The target was the acyl carrier protein from Acetobacter.

Target sequence: MNSELISKKLIRVFCEAFPSLTKESAPDATIDNTPGWDSLATLTLFTLIEERMGIKIGYDSLTTVKSFSDIKKEIEKEVK

Starting nanobody (both chains numbered sequentially): EVQLVESGGGLVQAGGSLRLSCVASGIDVSANLIAWYRQPPGNERDWVATIHRDILLYADSVKGRFTVSRDNAKNTLYLQMNSLEPEDTATYYCWDFKSRIWGQGTLVTVSS

Computed backbone of the complex, before any changes:
Amino acid sequence: MNSELISKKLIRVFCEAFPSLTKESAPDATIDNTPGWDSLATLTLFTLIEERMGIKIGYDSLTTVKSFSDIKKEIEKEVK
Amino acid sequence: EVQLVESGGGLVQAGGSLRLSCVASGIDVSANLIAWYRQPPGNERDWVATIHRDILLYADSVKGRFTVSRDNAKNTLYLQMNSLEPEDTATYYCWDFKSRIWGQGTLVTVSS
């Protein structure tokens, strides 16, 4: 339940941040397959996650997250 | 009402320096994600640099040459541009992520 809700909300965040993504493609997004995913985009994702989901991911993760899945894992750590 | 006003643009020779300012009202530069973008003639806007809280990010093309900073008392962001190249010629904008508001821009021309 919570993991599925996290995925649904995070999909919306990714589609907002990256126009090339759809609800179907967002869960598979990586830095390597998503045009425009630079360090600004990662910071923007973290800012949107805080704004839309109320979850603050530590900025130490800015250089380590490389995919939708990585960011979902970081969110799950914060909601425990 | 959110407003961002850029200034400090002008004509400079390659190798030179300029300092741009972005004066904000209606938002707090210390709390908001605010970014510098630039639009070269005939091209799309490109991200240049961002400051958010203690995090400073730069595009690869400007790392080591440009420095972003802020003065909270004046509610102002700065972009210090050193070792300028003709490819840095553009209109420079600041942008507030939360409000989605752009400034009017300031033109920087770098001659060879």

All structures and binding outcomes described here were computed, not measured.

## Step 1: Thr50Val

Thr50, in the binder's CDR2, rested against the target's Leu40. Thr50Val was predicted to leave the binder holding the target more tightly, and the variant became the template.

Valine kept that contact, and replacing a hydroxyl with a methyl probably suited the leucine beside it. Elsewhere, the binder's framework Trp47 gained a hydrogen bond to target Asp38, and its Arg100 moved away from the like charge of target Arg52.

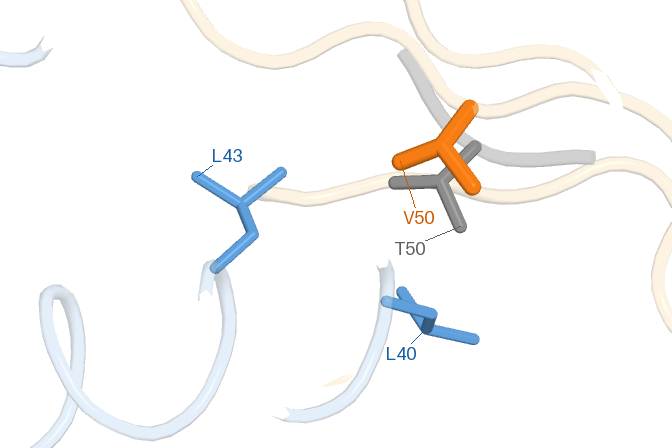
Thr50Val beside Leu40 and Leu43, with the old side chain gray, the new one orange and the target's residues blue. Only one of the repeated predictions is pictured each time, with dashes for its possible hydrogen bonds; the text counts only contacts that most of the models share.

## Step 2: Arg53His

Arg53 in CDR2 formed a salt bridge with the target's Glu50 but also lay near its positively charged Lys56. The Arg53His variant showed essentially unchanged predicted binding, so the template stood.

Histidine gave up both charge interactions and leaned on target Tyr59. The lost attraction may have been offset by the lost repulsion and the ring contact.

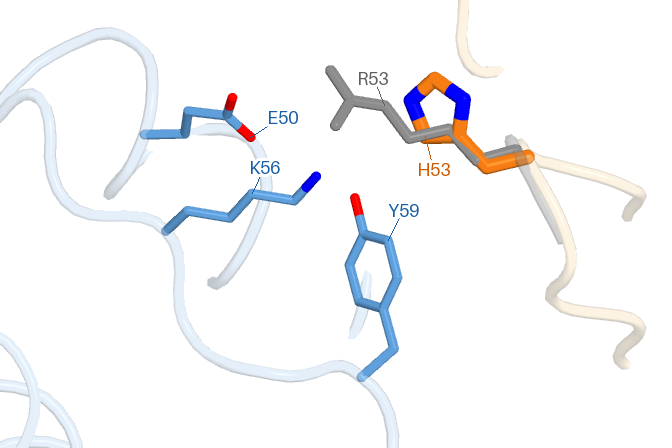
Arg53His with target Glu50, Lys56 and Tyr59.

## Step 3: Leu57His

Leu57, also in CDR2, lay against the target's helical residues Ser39 and Leu43. The binder with Leu57His fell far short of the template in the prediction.

No reliable pose emerged, so there were no new contacts to read. A flat, polar ring was plausibly a poor replacement for leucine on this largely nonpolar patch.

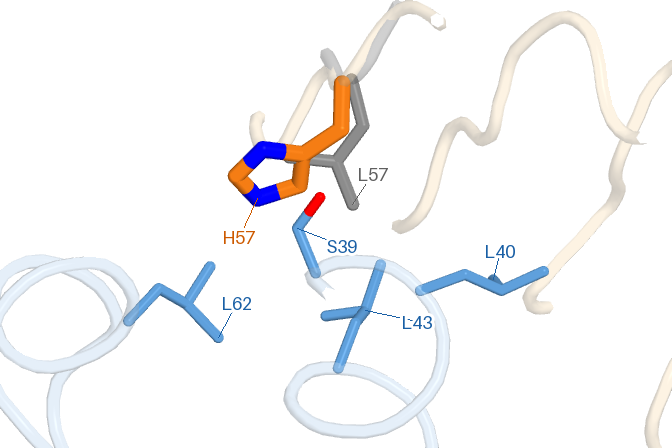
Leu57His laid onto the template's pose, with target Ser39, Leu40, Leu43 and Leu62.

## Step 4: His52Trp + Arg53Leu + Leu57Tyr

In CDR2, His52 touched the target's Leu43 and hydrogen-bonded to its Tyr59, Arg53 paired with its Glu50, and Leu57 met its Ser39 and Leu43. Predicted affinity for the His52Trp + Arg53Leu + Leu57Tyr variant dropped sharply.

The binder could not be placed with confidence. No single substitution could be blamed, although tyrosine again put a ring at position 57.

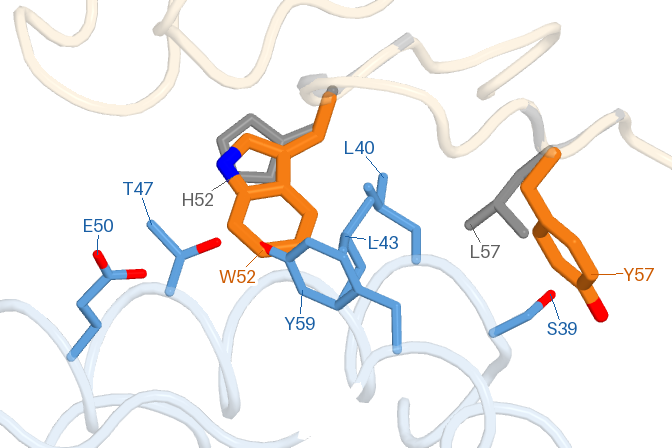
His52Trp and Leu57Tyr laid onto the template's pose, with target Ser39, Leu40, Leu43, Thr47, Glu50 and Tyr59.

## Step 5: Arg53Asp + Leu57Val + Phe97Gly

This step changed Arg53, the partner of target Glu50, and Leu57, over target Ser39 and Leu43, along with Phe97 in CDR3, which covered target Thr44, Thr47 and Leu48. Arg53Asp + Leu57Val + Phe97Gly was expected to leave the binder gripping far less tightly.

The pose was again uncertain. Aspartate could have repelled Glu50, while valine and glycine removed nonpolar surface, but these effects could not be separated.

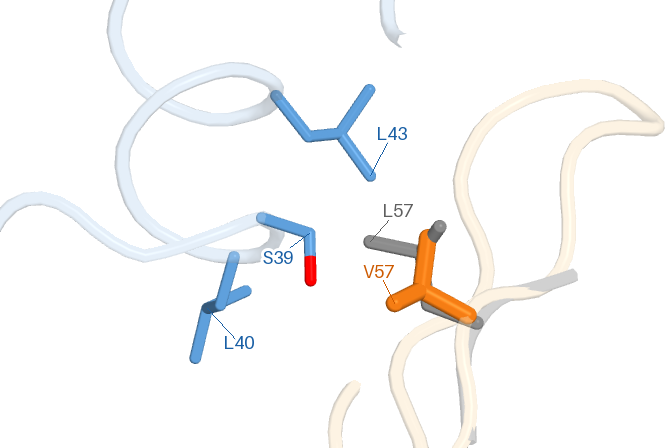
Leu57Val laid onto the template's pose, with target Ser39, Leu40 and Leu43.

## Step 6: Leu57Ile

Here the binder's Leu57, against target Ser39 and Leu43, was exchanged for its isomer. The Leu57Ile variant showed about the same modelled binding as the template and was not carried forward.

Isoleucine reached the same residues. Nearby, the binder's His52 picked up target Thr47, while its Ile55 lost target Leu62. An aliphatic side chain of leucine's size seemed to be enough at this position.

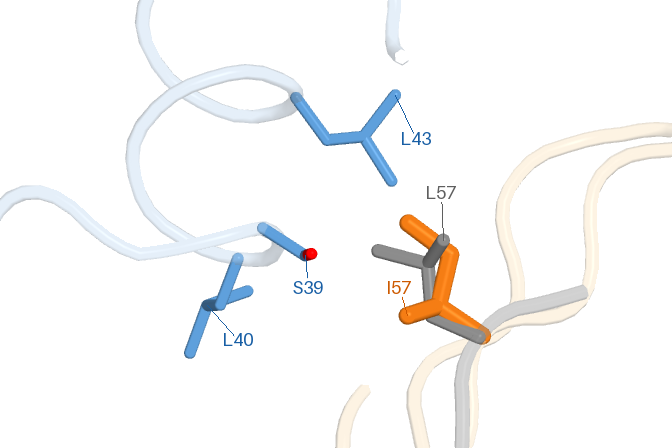
Leu57Ile with target Ser39, Leu40 and Leu43.

## Step 7: Ile55Leu

Ile55 in CDR2 sat against the target's Tyr59 and Leu62. The binder with Ile55Leu was predicted to underperform the template.

Leucine kept those contacts and added target Leu43, so the contacts did not explain the decline. Isoleucine's branch close to the backbone may have fitted the site better or helped to shape the loop.

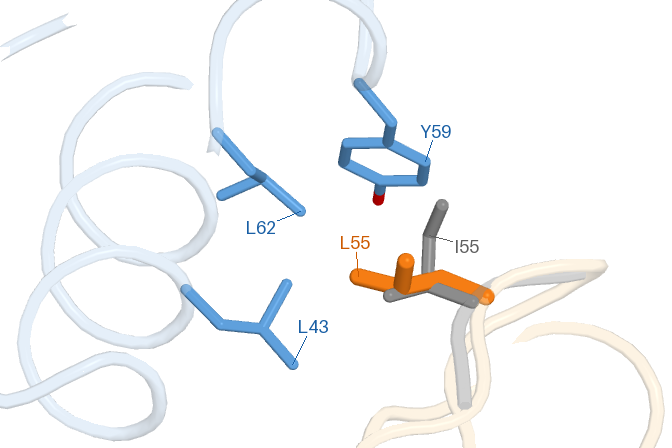
Ile55Leu with target Leu43, Tyr59 and Leu62.

## Step 8: Phe97Ser

The ring of the binder's Phe97 lay across Thr44, Thr47 and Leu48 on a target helix. Predicted affinity for the Phe97Ser variant went down.

Serine made no lasting contact with the target, although the binder's His52 now reached target Thr47. A small polar side chain presumably left the leucine and the threonine methyl groups poorly covered.

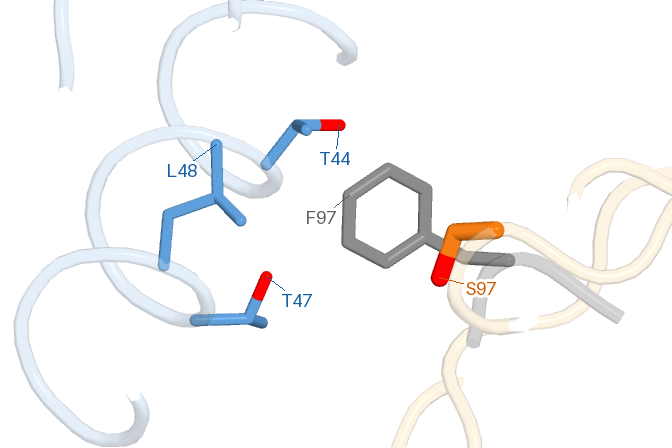
Phe97Ser with target Thr44, Thr47 and Leu48.

## Step 9: Leu33Arg

Leu33, in CDR1, touched the target's Leu43 and Thr44 in the template. Leu33Arg was predicted to leave the binder holding on less tightly.

Arginine kept these contacts and hydrogen-bonded to target Thr44 and Thr47. However, the binder's Phe97 shifted from target Thr44 and Leu48 to Leu40, and its Ile55 lost target Leu62. The new bonds apparently did not repay the disturbed packing and the cost of bringing a charge into a nonpolar area.

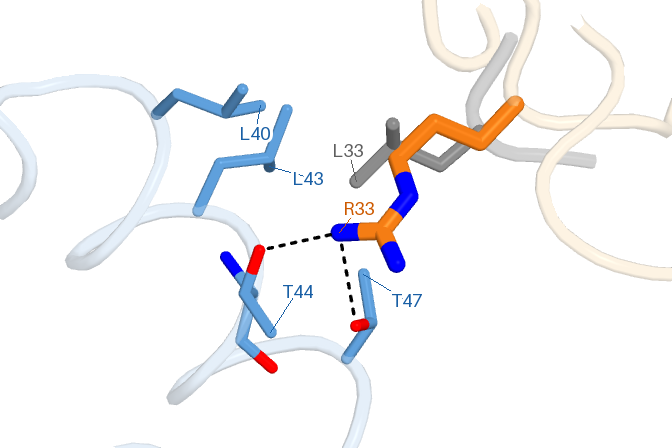
Leu33Arg with target Leu40, Leu43, Thr44 and Thr47.

## Step 10: His52Trp

The binder's His52, which touched target Leu43 and hydrogen-bonded to Tyr59, was now replaced on its own. The His52Trp variant showed much the same computed binding, and the template was retained.

Tryptophan spread over target Leu43, Thr47, Glu50 and Tyr59. The hydrogen bond to Tyr59 passed to the binder's Arg53, while its Phe97 lost target Leu48, so gains and losses may have cancelled. This also suggested that tryptophan alone had not caused the drop in step 4.

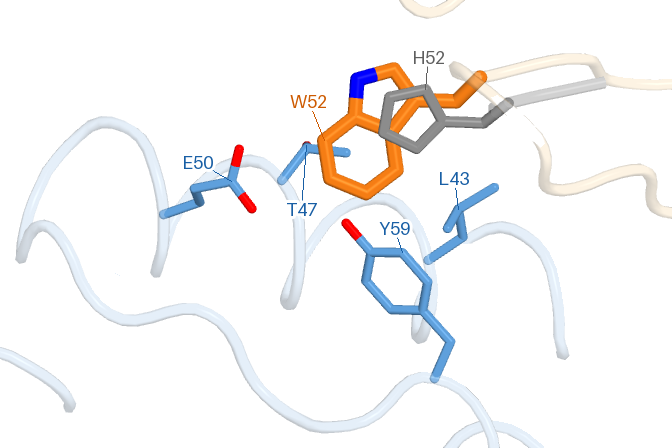
His52Trp with target Leu43, Thr47, Glu50 and Tyr59.

## Step 11: Leu33Ile

This step returned to the binder's Leu33, over target Leu43 and Thr44. The binder with Leu33Ile ranked far below the template in predicted binding.

There was no trustworthy pose to explain so large an effect. Since arginine had cost less, greasiness alone was evidently not the requirement. Isoleucine branches nearer the backbone than either leucine or arginine, and there may have been no room for that branch.

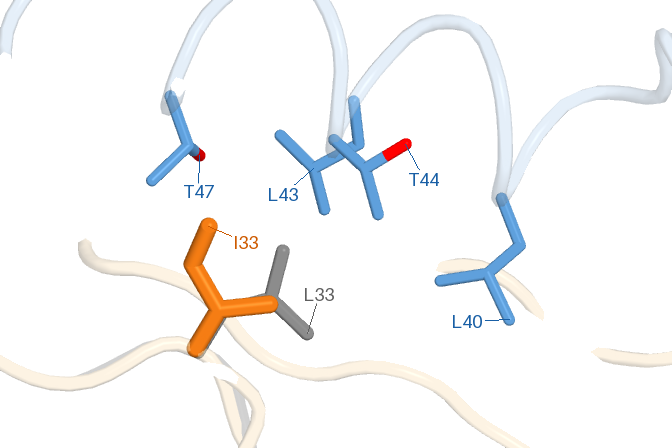
Leu33Ile laid onto the template's pose, with target Leu40, Leu43, Thr44 and Thr47.

## Step 12: His52Asn

The binder's His52 offered both a ring against target Leu43 and a hydrogen bond to target Tyr59. Predicted affinity for the His52Asn variant fell steeply.

The complex did not settle into a convincing arrangement. Asparagine can mimic histidine's hydrogen bonding but lacks its ring, and because tryptophan had been tolerated, the ring's packing looked like the more important feature.

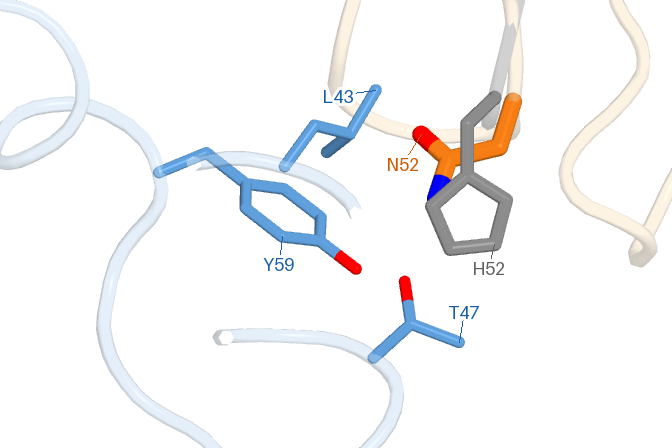
His52Asn laid onto the template's pose, with target Leu43, Thr47 and Tyr59.

## Step 13: Arg53His + Asp54Glu + Lys98Leu

In CDR2, Arg53 lay by the target's Glu50 and Lys56, while Asp54 had no consistent partner. In CDR3, Lys98 only grazed the target's Glu51. Arg53His + Asp54Glu + Lys98Leu was predicted to leave the binder holding more tightly, and this variant became the template.

His53 and Glu54 both lay against target Tyr59, and Leu98 settled against target Glu51. Glutamate's extra reach and leucine's nonpolar surface may each have added packing. Arg53His alone had been neutral, which pointed to the other substitutions or to the combination, without singling one out.

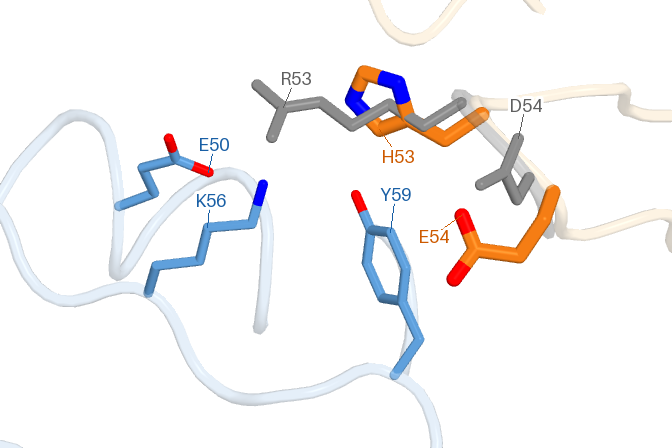
Arg53His and Asp54Glu with target Glu50, Lys56 and Tyr59.

## Step 14: Ile55Tyr

In the new template, the binder's Ile55 still met target Tyr59 and Leu62. The Ile55Tyr variant showed greatly reduced binding in the model.

Tyrosine touched the same residues, but target Tyr59 lost its contact with the binder's Glu54 and gained one with its His52. The bulky ring may have rearranged the loop around Tyr59, though the contacts hardly accounted for the size of the loss.

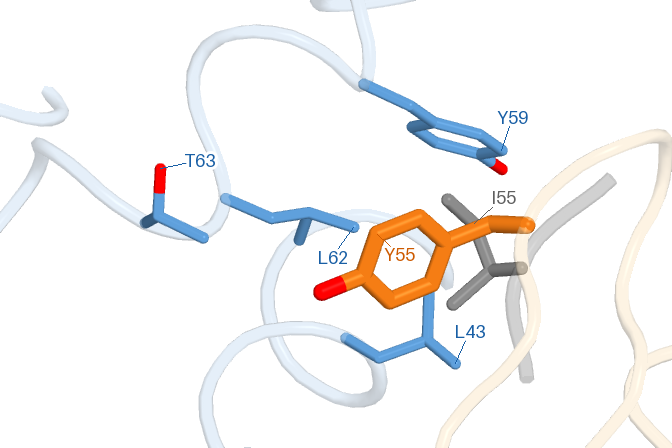
Ile55Tyr with target Leu43, Tyr59, Leu62 and Thr63.

## Step 15: Phe97Asn

The binder's Phe97 now lay against target Leu40 and Thr44. The binder with Phe97Asn was predicted to trail the template by a wide margin.

Like serine before it, asparagine found no stable contact with the target. Both results suggested that this stretch of helix needed a hydrophobic partner, which a short polar side chain could not provide.

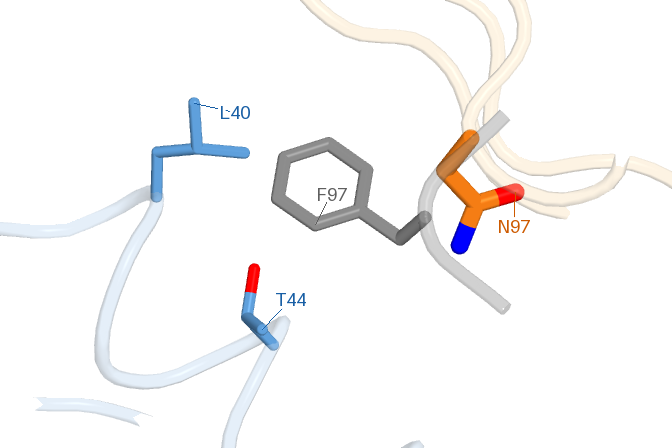
Phe97Asn with target Leu40 and Thr44.

## Step 16: Ile55Met

The binder's Ile55, against target Tyr59 and Leu62, was next exchanged for a flexible, unbranched residue. Predicted affinity for the Ile55Met variant went down heavily.

No dependable pose was obtained. Leucine, tyrosine and methionine all offered nonpolar surface and all fared worse, so isoleucine's compact, beta-branched shape was probably what mattered.

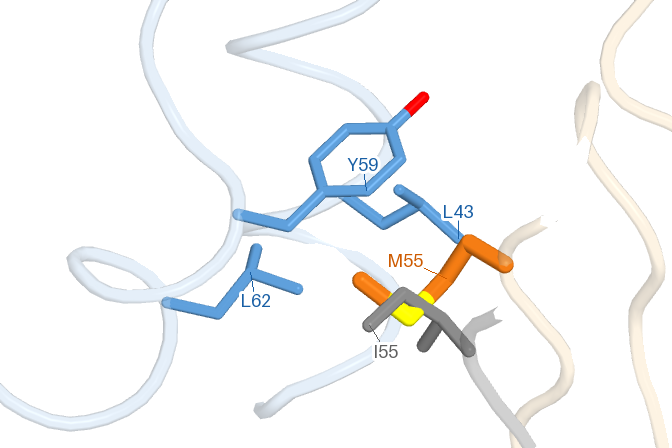
Ile55Met with target Leu43, Tyr59 and Leu62.

## Step 17: Glu54Trp

Glu54 in CDR2 rested on the target's Tyr59. Glu54Trp was expected to leave the binder attached less tightly.

Tryptophan also rested on Tyr59 and found no additional partner, so the contacts gave no clear reason. A large hydrophobic ring may have been less comfortable than glutamate at what looked like the edge of the interface.

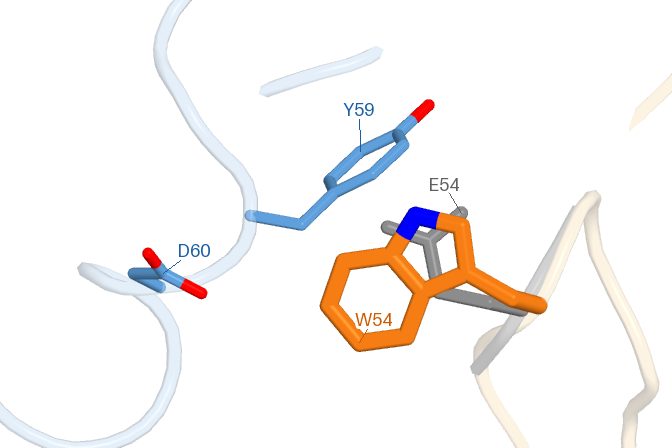
Glu54Trp with target Tyr59 and Asp60.

## Step 18: Leu57Phe

The binder's Leu57 by now touched target Leu40 as well as Ser39 and Leu43. The Leu57Phe variant showed much weaker predicted binding.

Its position on the target could not be established. Phenylalanine is nonpolar yet fared badly, as histidine had, whereas isoleucine was tolerated. The difficulty therefore seemed to be fitting a ring into the site, more than polarity as such.

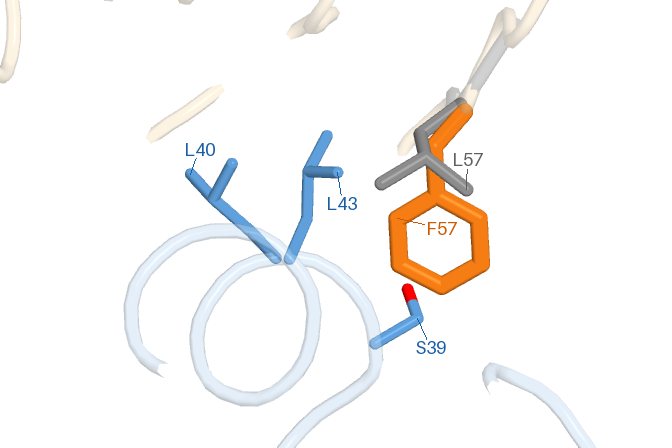
Leu57Phe laid onto the template's pose, with target Ser39, Leu40 and Leu43.

## Step 19: Phe97Leu

Phe97 in CDR3, against target Leu40 and Thr44, was replaced by an aliphatic residue. The binder with Phe97Leu was predicted to outbind the template by a wide margin, and the substitution was kept.

Leucine left target Leu40 and lay across Thr44, Thr47 and Leu48, the patch phenylalanine had covered in the starting design. It retained the hydrophobic character that serine and asparagine lacked, and its smaller, branched shape probably fitted the helix surface better than a rigid ring.

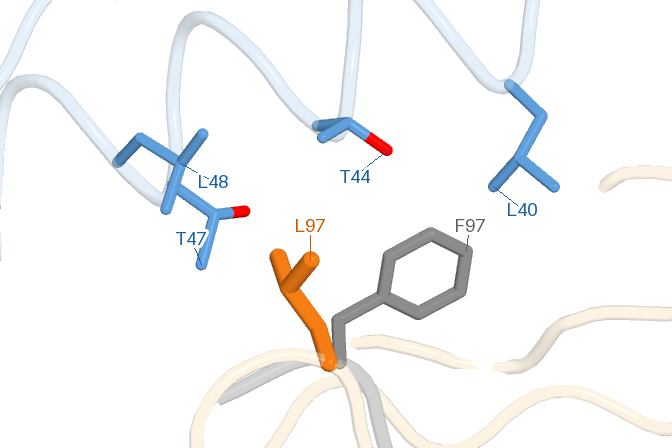
Phe97Leu with target Leu40, Thr44, Thr47 and Leu48.

## The resulting design

The best design overall carried Thr50Val + Arg53His + Asp54Glu + Phe97Leu + Lys98Leu. It was predicted to bind far better than the starting nanobody, with a confidently modelled interface.

Final sequence: EVQLVESGGGLVQAGGSLRLSCVASGIDVSANLIAWYRQPPGNERDWVAVIHHEILLYADSVKGRFTVSRDNAKNTLYLQMNSLEPEDTATYYCWDLLSRIWGQGTLVTVSS

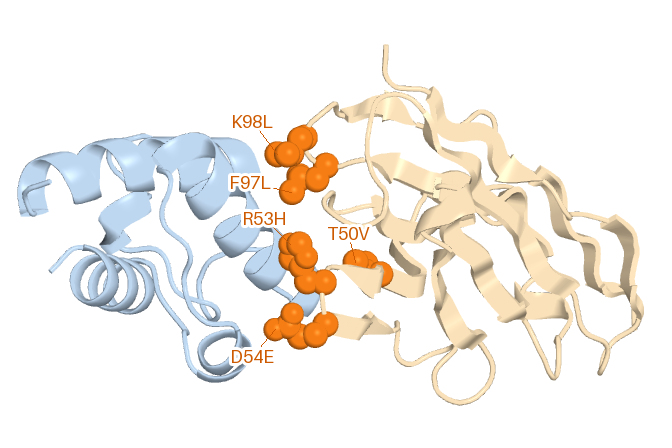
The whole final complex, with the target pale blue, the binder pale orange and the side chains that differ from the start as orange spheres.

## What the target wants

The predictions favored closely fitted aliphatic side chains over the target's helical patch of Leu40, Leu43, Thr44, Thr47 and Leu48. On the binder, that meant leucine at 33 and 97, valine at 50, and leucine or isoleucine at 57. Position 52 suited a ring, either histidine or tryptophan, against target Leu43, while position 55 preferred isoleucine against target Tyr59 and Leu62.

Around this core, the binder's His53 and Glu54 on target Tyr59 and its Leu98 on target Glu51 were favored as a group. The final model also held a hydrogen bond from binder Trp47 to target Asp38 and a salt bridge from binder Arg100 to target Glu16, with Arg100 again near target Arg52. Neither binder position was varied.

The predictions argued against short polar residues at binder positions 52 and 97, rings at 55 and 57, tryptophan at 54 and arginine at 33. Even swapping leucine and isoleucine was costly at 33 and 55. Extra contacts or hydrogen bonds did not guarantee better predicted binding, and side-chain shape appeared to matter as much as hydrophobicity.